# Fitting a nanobody to a malectin domain

An arginine on one strand of the target, a malectin domain-containing protein from flowering plants (Mesangiospermae), offered a binder three things: a positive charge, a long side chain to lie against, and a backbone open to hydrogen bonds.

Target sequence: MSSFHINCGGRQETINGVTYDNDTDPASASMFFRSQRYYWAFSSTGNFINKGDGDYISTLNNTSILSMDNSQLYVNARISPISLTYYGFCLKNGTYTVKLHFAEIMFTGDKTYGNLGRRIFDIYIQGKLVLRDFNIADEAGGVGKEVIKSFRAVVTNSTLEIRFYWAGKGTTEIPSKGTYGPLISAISGKLYAFMMLLL

Starting nanobody: EVKLVESGGGLVQPGGSLRLSCAASGFTVSKAVMGWYRQTPGKQRDLVADIIGESPPNYGDSVKGRFTISRDNTKNTVYLQMNSLKPEDTAVYYCAALDLDYSDYSYWGQGTQVTVSS

Modelled complex:
Amino acid sequence: MSSFHINCGGRQETINGVTYDNDTDPASASMFFRSQRYYWAFSSTGNFINKGDGDYISTLNNTSILSMDNSQLYVNARISPISLTYYGFCLKNGTYTVKLHFAEIMFTGDKTYGNLGRRIFDIYIQGKLVLRDFNIADEAGGVGKEVIKSFRAVVTNSTLEIRFYWAGKGTTEIPSKGTYGPLISAISGKLYAFMMLLL
Amino acid sequence: EVKLVESGGGLVQPGGSLRLSCAASGFTVSKAVMGWYRQTPGKQRDLVADIIGESPPNYGDSVKGRFTISRDNTKNTVYLQMNSLKPEDTAVYYCAALDLDYSDYSYWGQGTQVTVSS
């Protein structure tokens, strides 16, 4: 395998001929999910105080706040209160471009209890810290706005690990319902082609 | 429409410097894999430098320590600062954008000639 594409927390989507895999397992407080159909898995850790169906997936009801062209990748997100890790398996060894897609869809600025916090988390790829103290809304200049972060990753043992980790900053209390911790909308990992020449 | 426009090439003496610019339109350079490649007649295009998102830049072995790639997101432009130029650096230099717009296509500029000779 030389690529994988995941619509985190959402159904399969195809964009410009690229298929983003279904990732709709509702998860639970300590979950490892291995796709039987695809060569990826995720692991999540931590309890939200009010555990409920879909607490580990966020779905945006009012999609009019989204301000990007391929908004279908941002309607859903996978979340975790502490740690969320995605694994790509059986990958061809080499250098990959990892694209991480984000939009803040939960802390929308209305002054309810669940919407008052700041989402701050760290990102590790292949065990190395690649982005520290990341806040989606600050980086994007608002809620519902697209942020795409790209990284070079080297695969030497057929496995790519992408870990999102709560930095312990922002809100100091574990949230009562699904509003804090890492949030990810979509993931792409693609083997960096040495030269994409048209024939 | 995706467009890449290189500039800054020319004739320079050995030991001299040049700065190449690649102005991009139709996409945001921070969302793409941006790179500089060079080609001499009868040879494949060789990687000179690339810049991928938040990762440190990468360089071809023959240019490490002499060349610097950089990106200015406010001008949507990628640069190649070439110092301590040698005759073997003589080539056509191309700017490339890979992995943009949820697509597998790569986009290339028309190239700019760099000639290093006395």
């Amino acid at each position: 395998m030389s690529s994988f594409h995941i619509n985190c927390g959402g159904r399969q989507e195809t964009i410009n001929g690229v298929t983003y895999d279904n990732d709709t397992d509702p998860a639970s407080a300590s979950m490892f999910f291995r796709s039987q159909r695809y060569y990826w898995a995720f692991s999540s850790t931590g309890n939200f105080i009010n555990k409920g169906d879909g607490d580990y997936i966020s779905t945006l009801n009012n999609t009019s706040i989204l301000s990007m062209d391929n908004s279908q990748l941002y309607v859903n997100a996978r979340i975790s209160p502490i740690s969320l890790t995605y694994y790509g398996f059986c990958l061809k060894n080499g250098t990959y471009t990892v694209k991480l897609h984000f939009a803040e869809i939960m802390f929308t600025g209305d002054k309810t209890y669940g919407n008052l916090g700041r989402r701050i988390f760290d990102i590790y790829i292949q065990g190395k810290l690649v982005l520290r103290d990341f806040n989606i809304a600050d980086e994007a200049g608002g809620v519902g706005k697209e942020v795409i972060k790209s990284f070079r990753a080297v695969v030497t043992n057929s496995t790519l690990e992408i870990r999102f980790y709560w930095a312990g900053k922002g809100t100091t209390e574990i949230p009562s319902k699904g509003t804090y911790g890492p949030l990810i909308s979509a993931i792409s990992g693609k083997l960096y082609a040495f030269m994409m020449l048209l024939l | 429409e995706v467009k890449l426009v290189e500039s800054g090439g020319g004739l320079v003496q050995p030991g001299g410097s040049l700065r190449l610019s690649c102005a991009a339109s139709g996409f945001t350079v921070s969302k793409a894999v941006m790179g500089w490649y060079r080609q001499t007649p009868g040879k494949q295009r060789d990687l000179v430098a690339d810049i991928i998102g938040e990762s440190p830049p990468n360089y071809g072995d023959s240019v490490k320590g002499r060349f610097t790639i950089s990106r200015d997101n406010t001008k949507n432009t990628v640069y190649l600062q070439m110092n301590s130029l040698k005759p073997e650096d003589t080539a056509v230099y191309y700017c490339a954008a890979l992995d943009l717009d949820y697509s597998d296509y790569s986009y290339w500029g028309q190239g700019t000639q760099v000639t290093v000779s006395s």

All structures and outcomes here were predicted by computation, and none was tested experimentally. Residues are numbered sequentially along each chain, not by an antibody scheme. Each variant was built on and compared with the parent sequence, the best design up to that point.

## The CDR2 and CDR3 loops

The first variant was I52->L + S106->Q. The binder's I52, in CDR2, lay against target S150, F151 and the arginine, R152, while S106 in CDR3 had no lasting partner. This variant was predicted to bind more tightly and became the parent sequence. In a shifted pose, L52 touched target T97, F151 and R152, and Q106 met F194 and hydrogen-bonded to the backbone of A193. The new hold on that target loop may have helped, though neither mutation was tested alone.

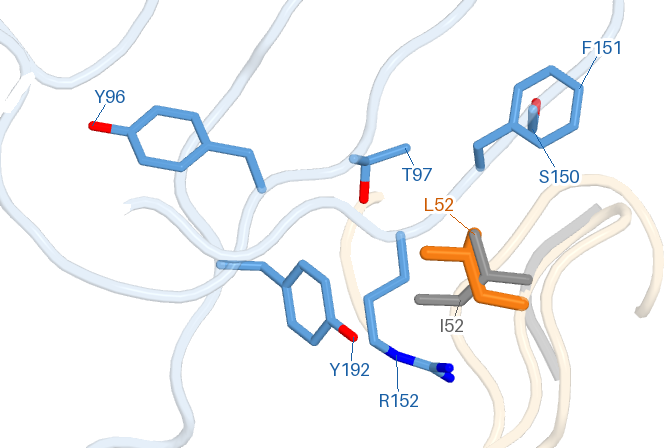
I52->L near target T97, F151 and R152, with the old side chain gray, the new one orange and target residues blue. In every panel, a dashed line is a polar contact in that particular model; only those that persist from model to model count as bonds in the text.

D99->S + D104->I replaced two CDR3 aspartates, the first hydrogen-bonded to target T97 and the second salt-bridged to K190. Relative to the parent sequence, the modelled association hardly changed, and the parent was kept. Neither new residue held a steady contact, but binder V33 reached target F194 and binder L100 reached T97. The polar links were perhaps dispensable, or offset by this packing.

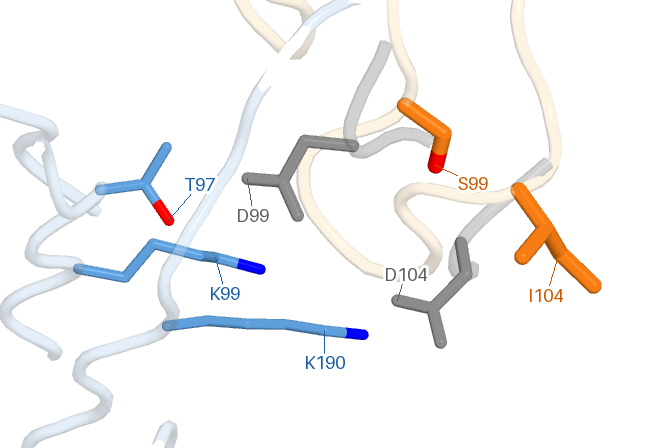
D99->S + D104->I beside target T97, K99 and K190.

Next came N58->R + L98->I + Y102->K. Binder N58 had grazed target R152, L98 had rested on F194, and Y102 had contacted H5, K99, S188 and K190. The computed consequence for complex formation was a gain, and all three mutations entered the parent sequence. I98 spanned target Y192 and F194, R58 lay against R152 despite their like charges, and K102 had no stable partner. Isoleucine's early branch may suit the aromatic pair, but the credit could not be divided.

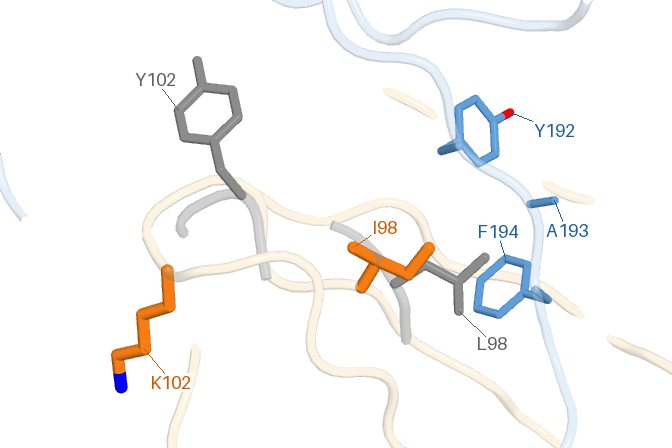
Y102->K + L98->I with target Y192, A193 and F194, the old binder superimposed on the new pose.

## Around the target's R152 and F194

V33->I + S55->W + R58->H altered CDR1 and CDR2. Binder V33 had touched target Y192 and F194, S55 had met F151 and bonded to the R152 backbone, and R58 had flanked R152. The combination seemed to diminish predicted affinity sharply and was dropped. No reliable pose emerged, so crowding by the bulky tryptophan was only one possible cause.

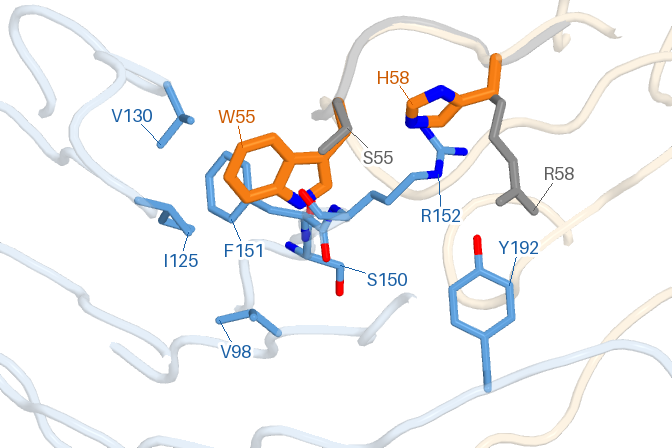
S55->W + R58->H near target F151 and R152, with the variant placed on the parent's pose.

S55->Q changed only the serine beside target F151 and R152. This variant was predicted to bind more loosely and was set aside. Glutamine kept the serine's contacts, but binder E54 lost its salt bridge to target K149, and binder L52 left T97. The longer side chain may have unsettled its CDR2 neighbours.

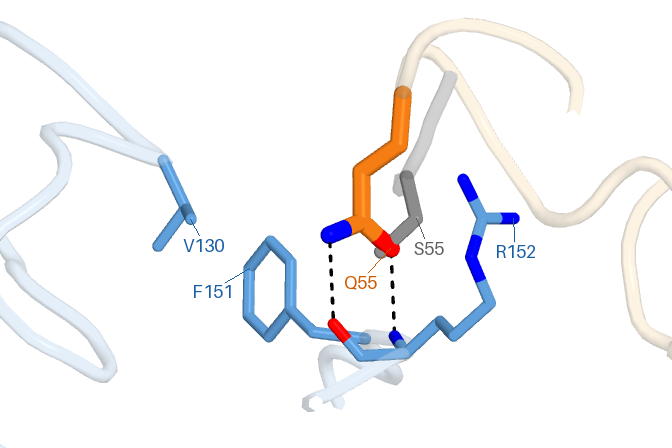
S55->Q beside target V130, F151 and R152.

In P56->A + Q106->F, the binder's proline had bonded through its backbone to target R152, and its glutamine to the backbone of A193 and M195. Against the parent sequence, the pair greatly weakened the modelled association and was rejected. The pose moved, A56 and F106 only brushed the target, and F194 lost binder V33, Y37 and A96. Phenylalanine cannot make glutamine's side-chain hydrogen bonds, and alanine may have made CDR2 less rigid.

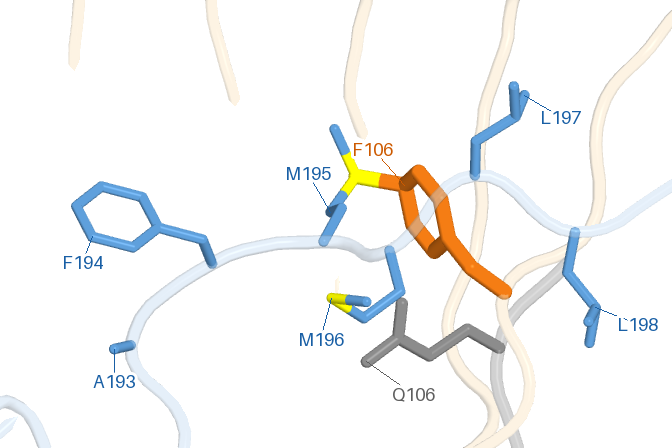
Q106->F along the target stretch from A193 to L198.

R58->Q + I98->F + L100->Q followed. Binder R58 had leaned on target R152 and I98 on Y192 and F194, while L100 had touched T97 and made a backbone hydrogen bond to K99. The predicted result for complex formation was a loss, so the parent stayed. Q58 still met R152 and Q100 met T97, K99 and K190, but F98 reached only Y192. Target F194 also lost binder V33, A96 and Q106, a plausible source of the decline.

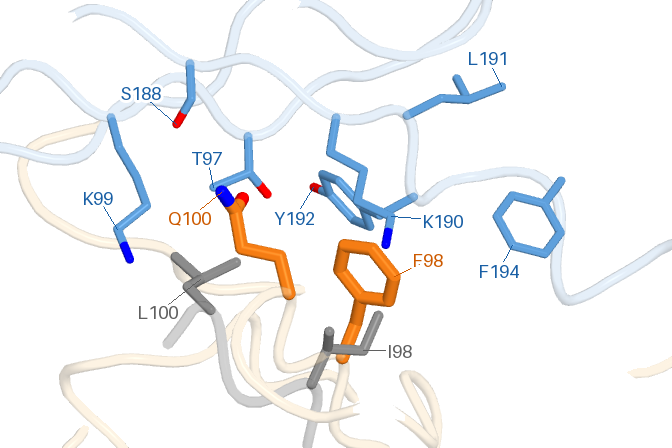
L100->Q + I98->F among target T97, K99, Y192 and F194.

D50->F + P56->L + I98->R involved both regions. Binder D50 had formed a salt bridge with target R152 and a hydrogen bond with Y192, P56 had bonded to R152, and I98 had covered the aromatic pair. Computed affinity appeared to fall steeply, and the variant was discarded. It could not be placed with confidence. Removing the arginine's counter-charge and putting a charge at a hydrophobic contact could both have contributed.

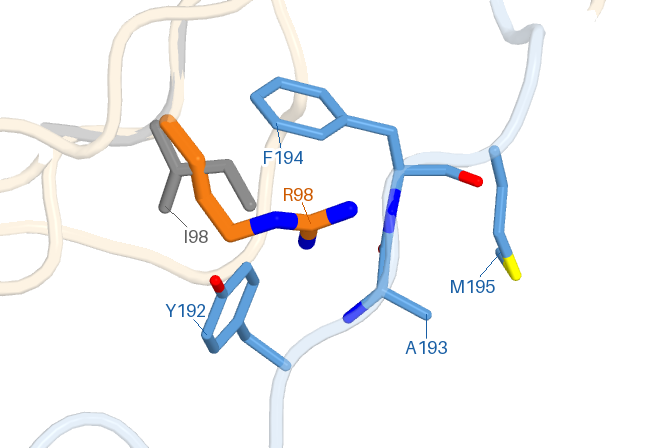
I98->R near target Y192 and F194, with the variant overlaid on the parent's pose.

I98->L + Q106->T exchanged the binder's isoleucine on target Y192 and F194 and its glutamine along A193 to M195. Looser binding was predicted, and neither mutation was kept. L98 touched only Y192, while T106 just skimmed target L198. Threonine was probably too short to reach the loop backbone. Leucine had contacted F194 in an earlier parent, so its loss of that contact here may have depended on its neighbours.

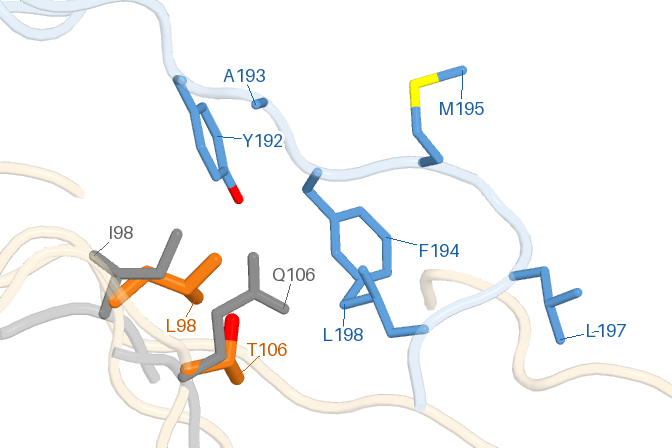
Q106->T + I98->L beside target Y192, F194, M195 and L198.

## CDR2 along the target strand

D50->Y + S55->D replaced the binder aspartate linked to target R152 and Y192, and the serine bonded to the R152 backbone. Compared with the parent sequence, the predicted association was far weaker, and the pair was dropped. No dependable complex was modelled. As with phenylalanine at position 50, a ring had replaced a salt-bridging acid, though again other changes clouded the cause.

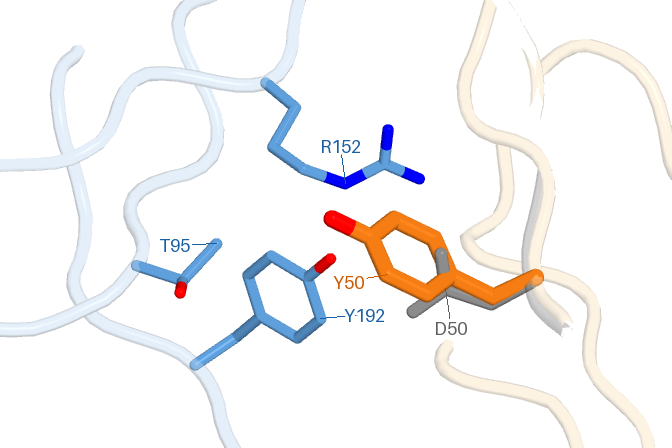
D50->Y near target T95, R152 and Y192, with the variant set on the parent's pose.

L52->D changed the binder leucine lying across target T97, F151 and R152. The computed effect on complex formation was a large loss, and leucine stayed. The variant found no trustworthy pose. A short, charged side chain would give up nonpolar packing and be costly to remove from water, which probably explained the result.

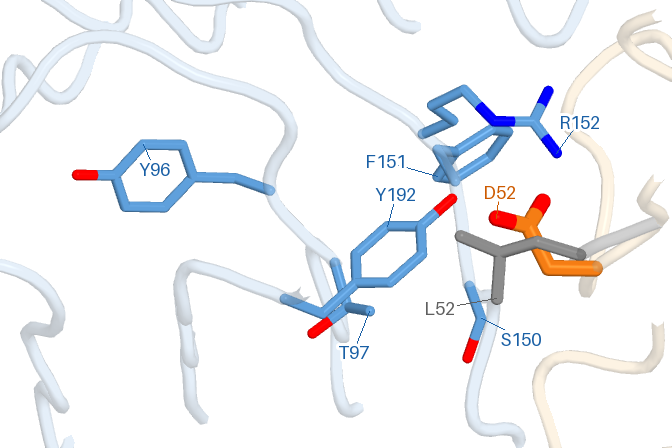
L52->D among target T97, F151, R152 and Y192, with the variant superimposed on the parent's pose.

E54->Y replaced a binder glutamate that had touched target F151, salt-bridged to K149 and paired backbone to backbone with S150. The mutation seemed to diminish predicted affinity greatly and was not retained. Its placement was too uncertain to assign contacts. Neutral tyrosine cannot form the salt bridge, suggesting that this charge pair helped hold CDR2 on the strand.

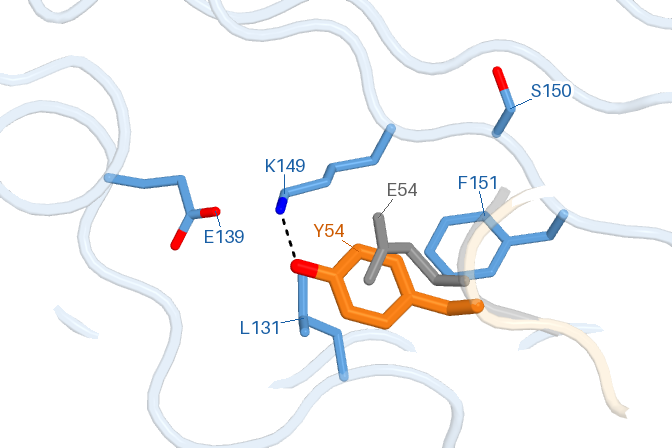
E54->Y beside target K149, S150 and F151.

## CDR3 and the target's aromatic loop

A96->Y enlarged a small binder residue at the base of CDR3 that had rested against target F194. This variant was expected to bind much more loosely and was rejected. Y96 hydrogen-bonded to target Y192 but did not pack with F194, which also lost binder V33 and I98. The new ring probably took up room that F194 needed.

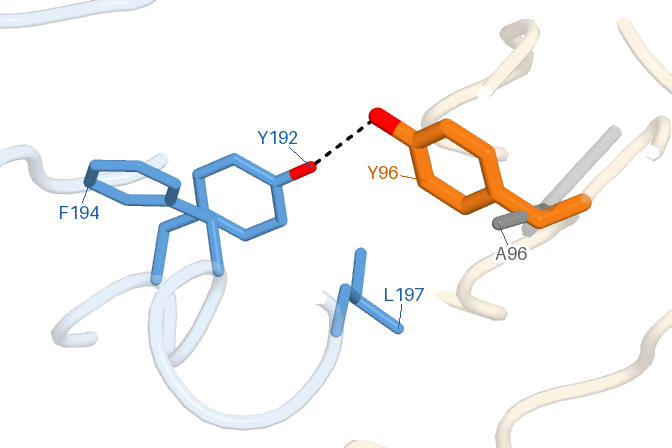
A96->Y near target Y192, F194 and L197.

A96->W replaced the same alanine beside target F194. Relative to the parent sequence, it weakened the modelled association, and alanine remained. W96 lay on target Y192, while F194 lost binder V33, Y37 and I98. Crowding again seemed likely, although the contacts did not explain why the larger tryptophan cost less than tyrosine.

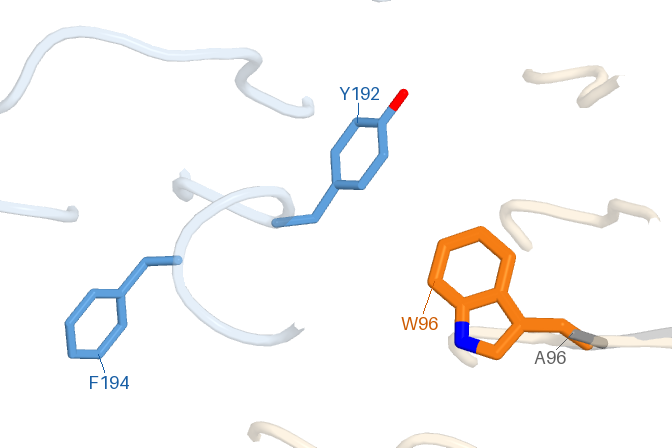
A96->W beside target Y192 and F194.

In G35->S + L100->E + Q106->L, binder G35 of CDR1 had lacked a regular partner, L100 had contacted target T97 and K99, and Q106 had bonded to the loop backbone. The prediction for complex formation was a heavy loss, leaving the parent in place. In an altered pose, S35 still had no partner, E100 hydrogen-bonded to T97, and L106 touched target F194 and L199. Like phenylalanine and threonine before it, leucine lacked glutamine's bonds to the backbone, a possible shared cause.

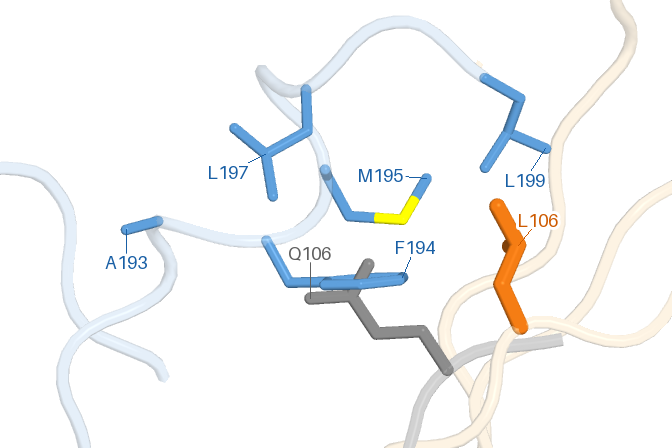
Q106->L near target A193, F194, M195 and L199.

Y105->D changed a binder CDR3 tyrosine with no persistent target contact. It seemed to enhance predicted affinity and was carried forward. D105 made no persistent contact either, so the contacts left this gain unexplained.

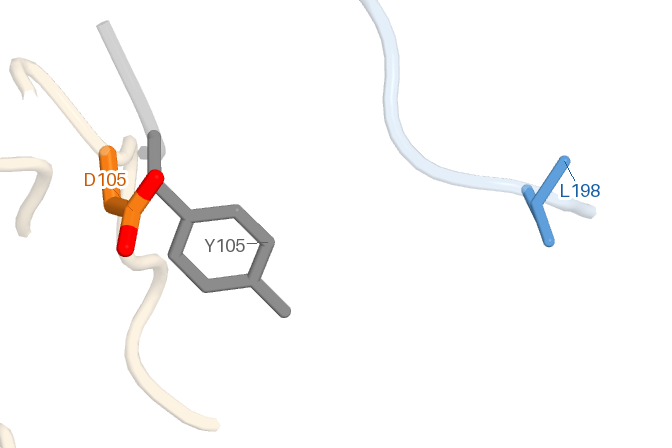
Y105->D with target L198.

## The whole interface

The best design combined I52->L + N58->R + L98->I + Y102->K + Y105->D + S106->Q. It was predicted to bind far better than the starting nanobody, with a confidently modelled interface.

Final sequence: EVKLVESGGGLVQPGGSLRLSCAASGFTVSKAVMGWYRQTPGKQRDLVADILGESPPRYGDSVKGRFTISRDNTKNTVYLQMNSLKPEDTAVYYCAAIDLDKSDDQYWGQGTQVTVSS

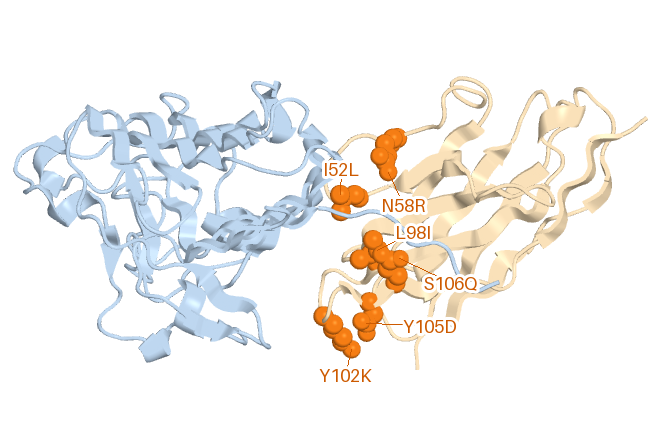
The final complex, with the target pale blue, the binder pale orange and side chains that differ from the start as orange spheres.

The predictions favored a binder that held two neighbouring patches. On the target strand from K149 to R152, they favored acids at binder positions 50 and 54 to meet the positive charges, a hydrophobic leucine at 52, a small serine at 55 and proline at 56. Single mutations supported the choices at 52, 54 and 55, while the evidence for 50 and 56 came from combinations.

On the target loop from Y192 to M195, they favored keeping F194 surrounded by binder V33, Y37, a small A96 and a branched I98, with glutamine at 106 reaching the target backbone. Among these, only position 96 was tested alone. Binder positions 99, 102 and 104 appeared more tolerant, and aspartate was preferred to tyrosine at 105.

The changes to avoid, by these predictions, were an acid at 52, loss of the acid at 50 or 54, bulk at 55 or 96, and replacement of the glutamine at 106. Whenever target F194 lost its packing partners, new contacts elsewhere did not make up the difference.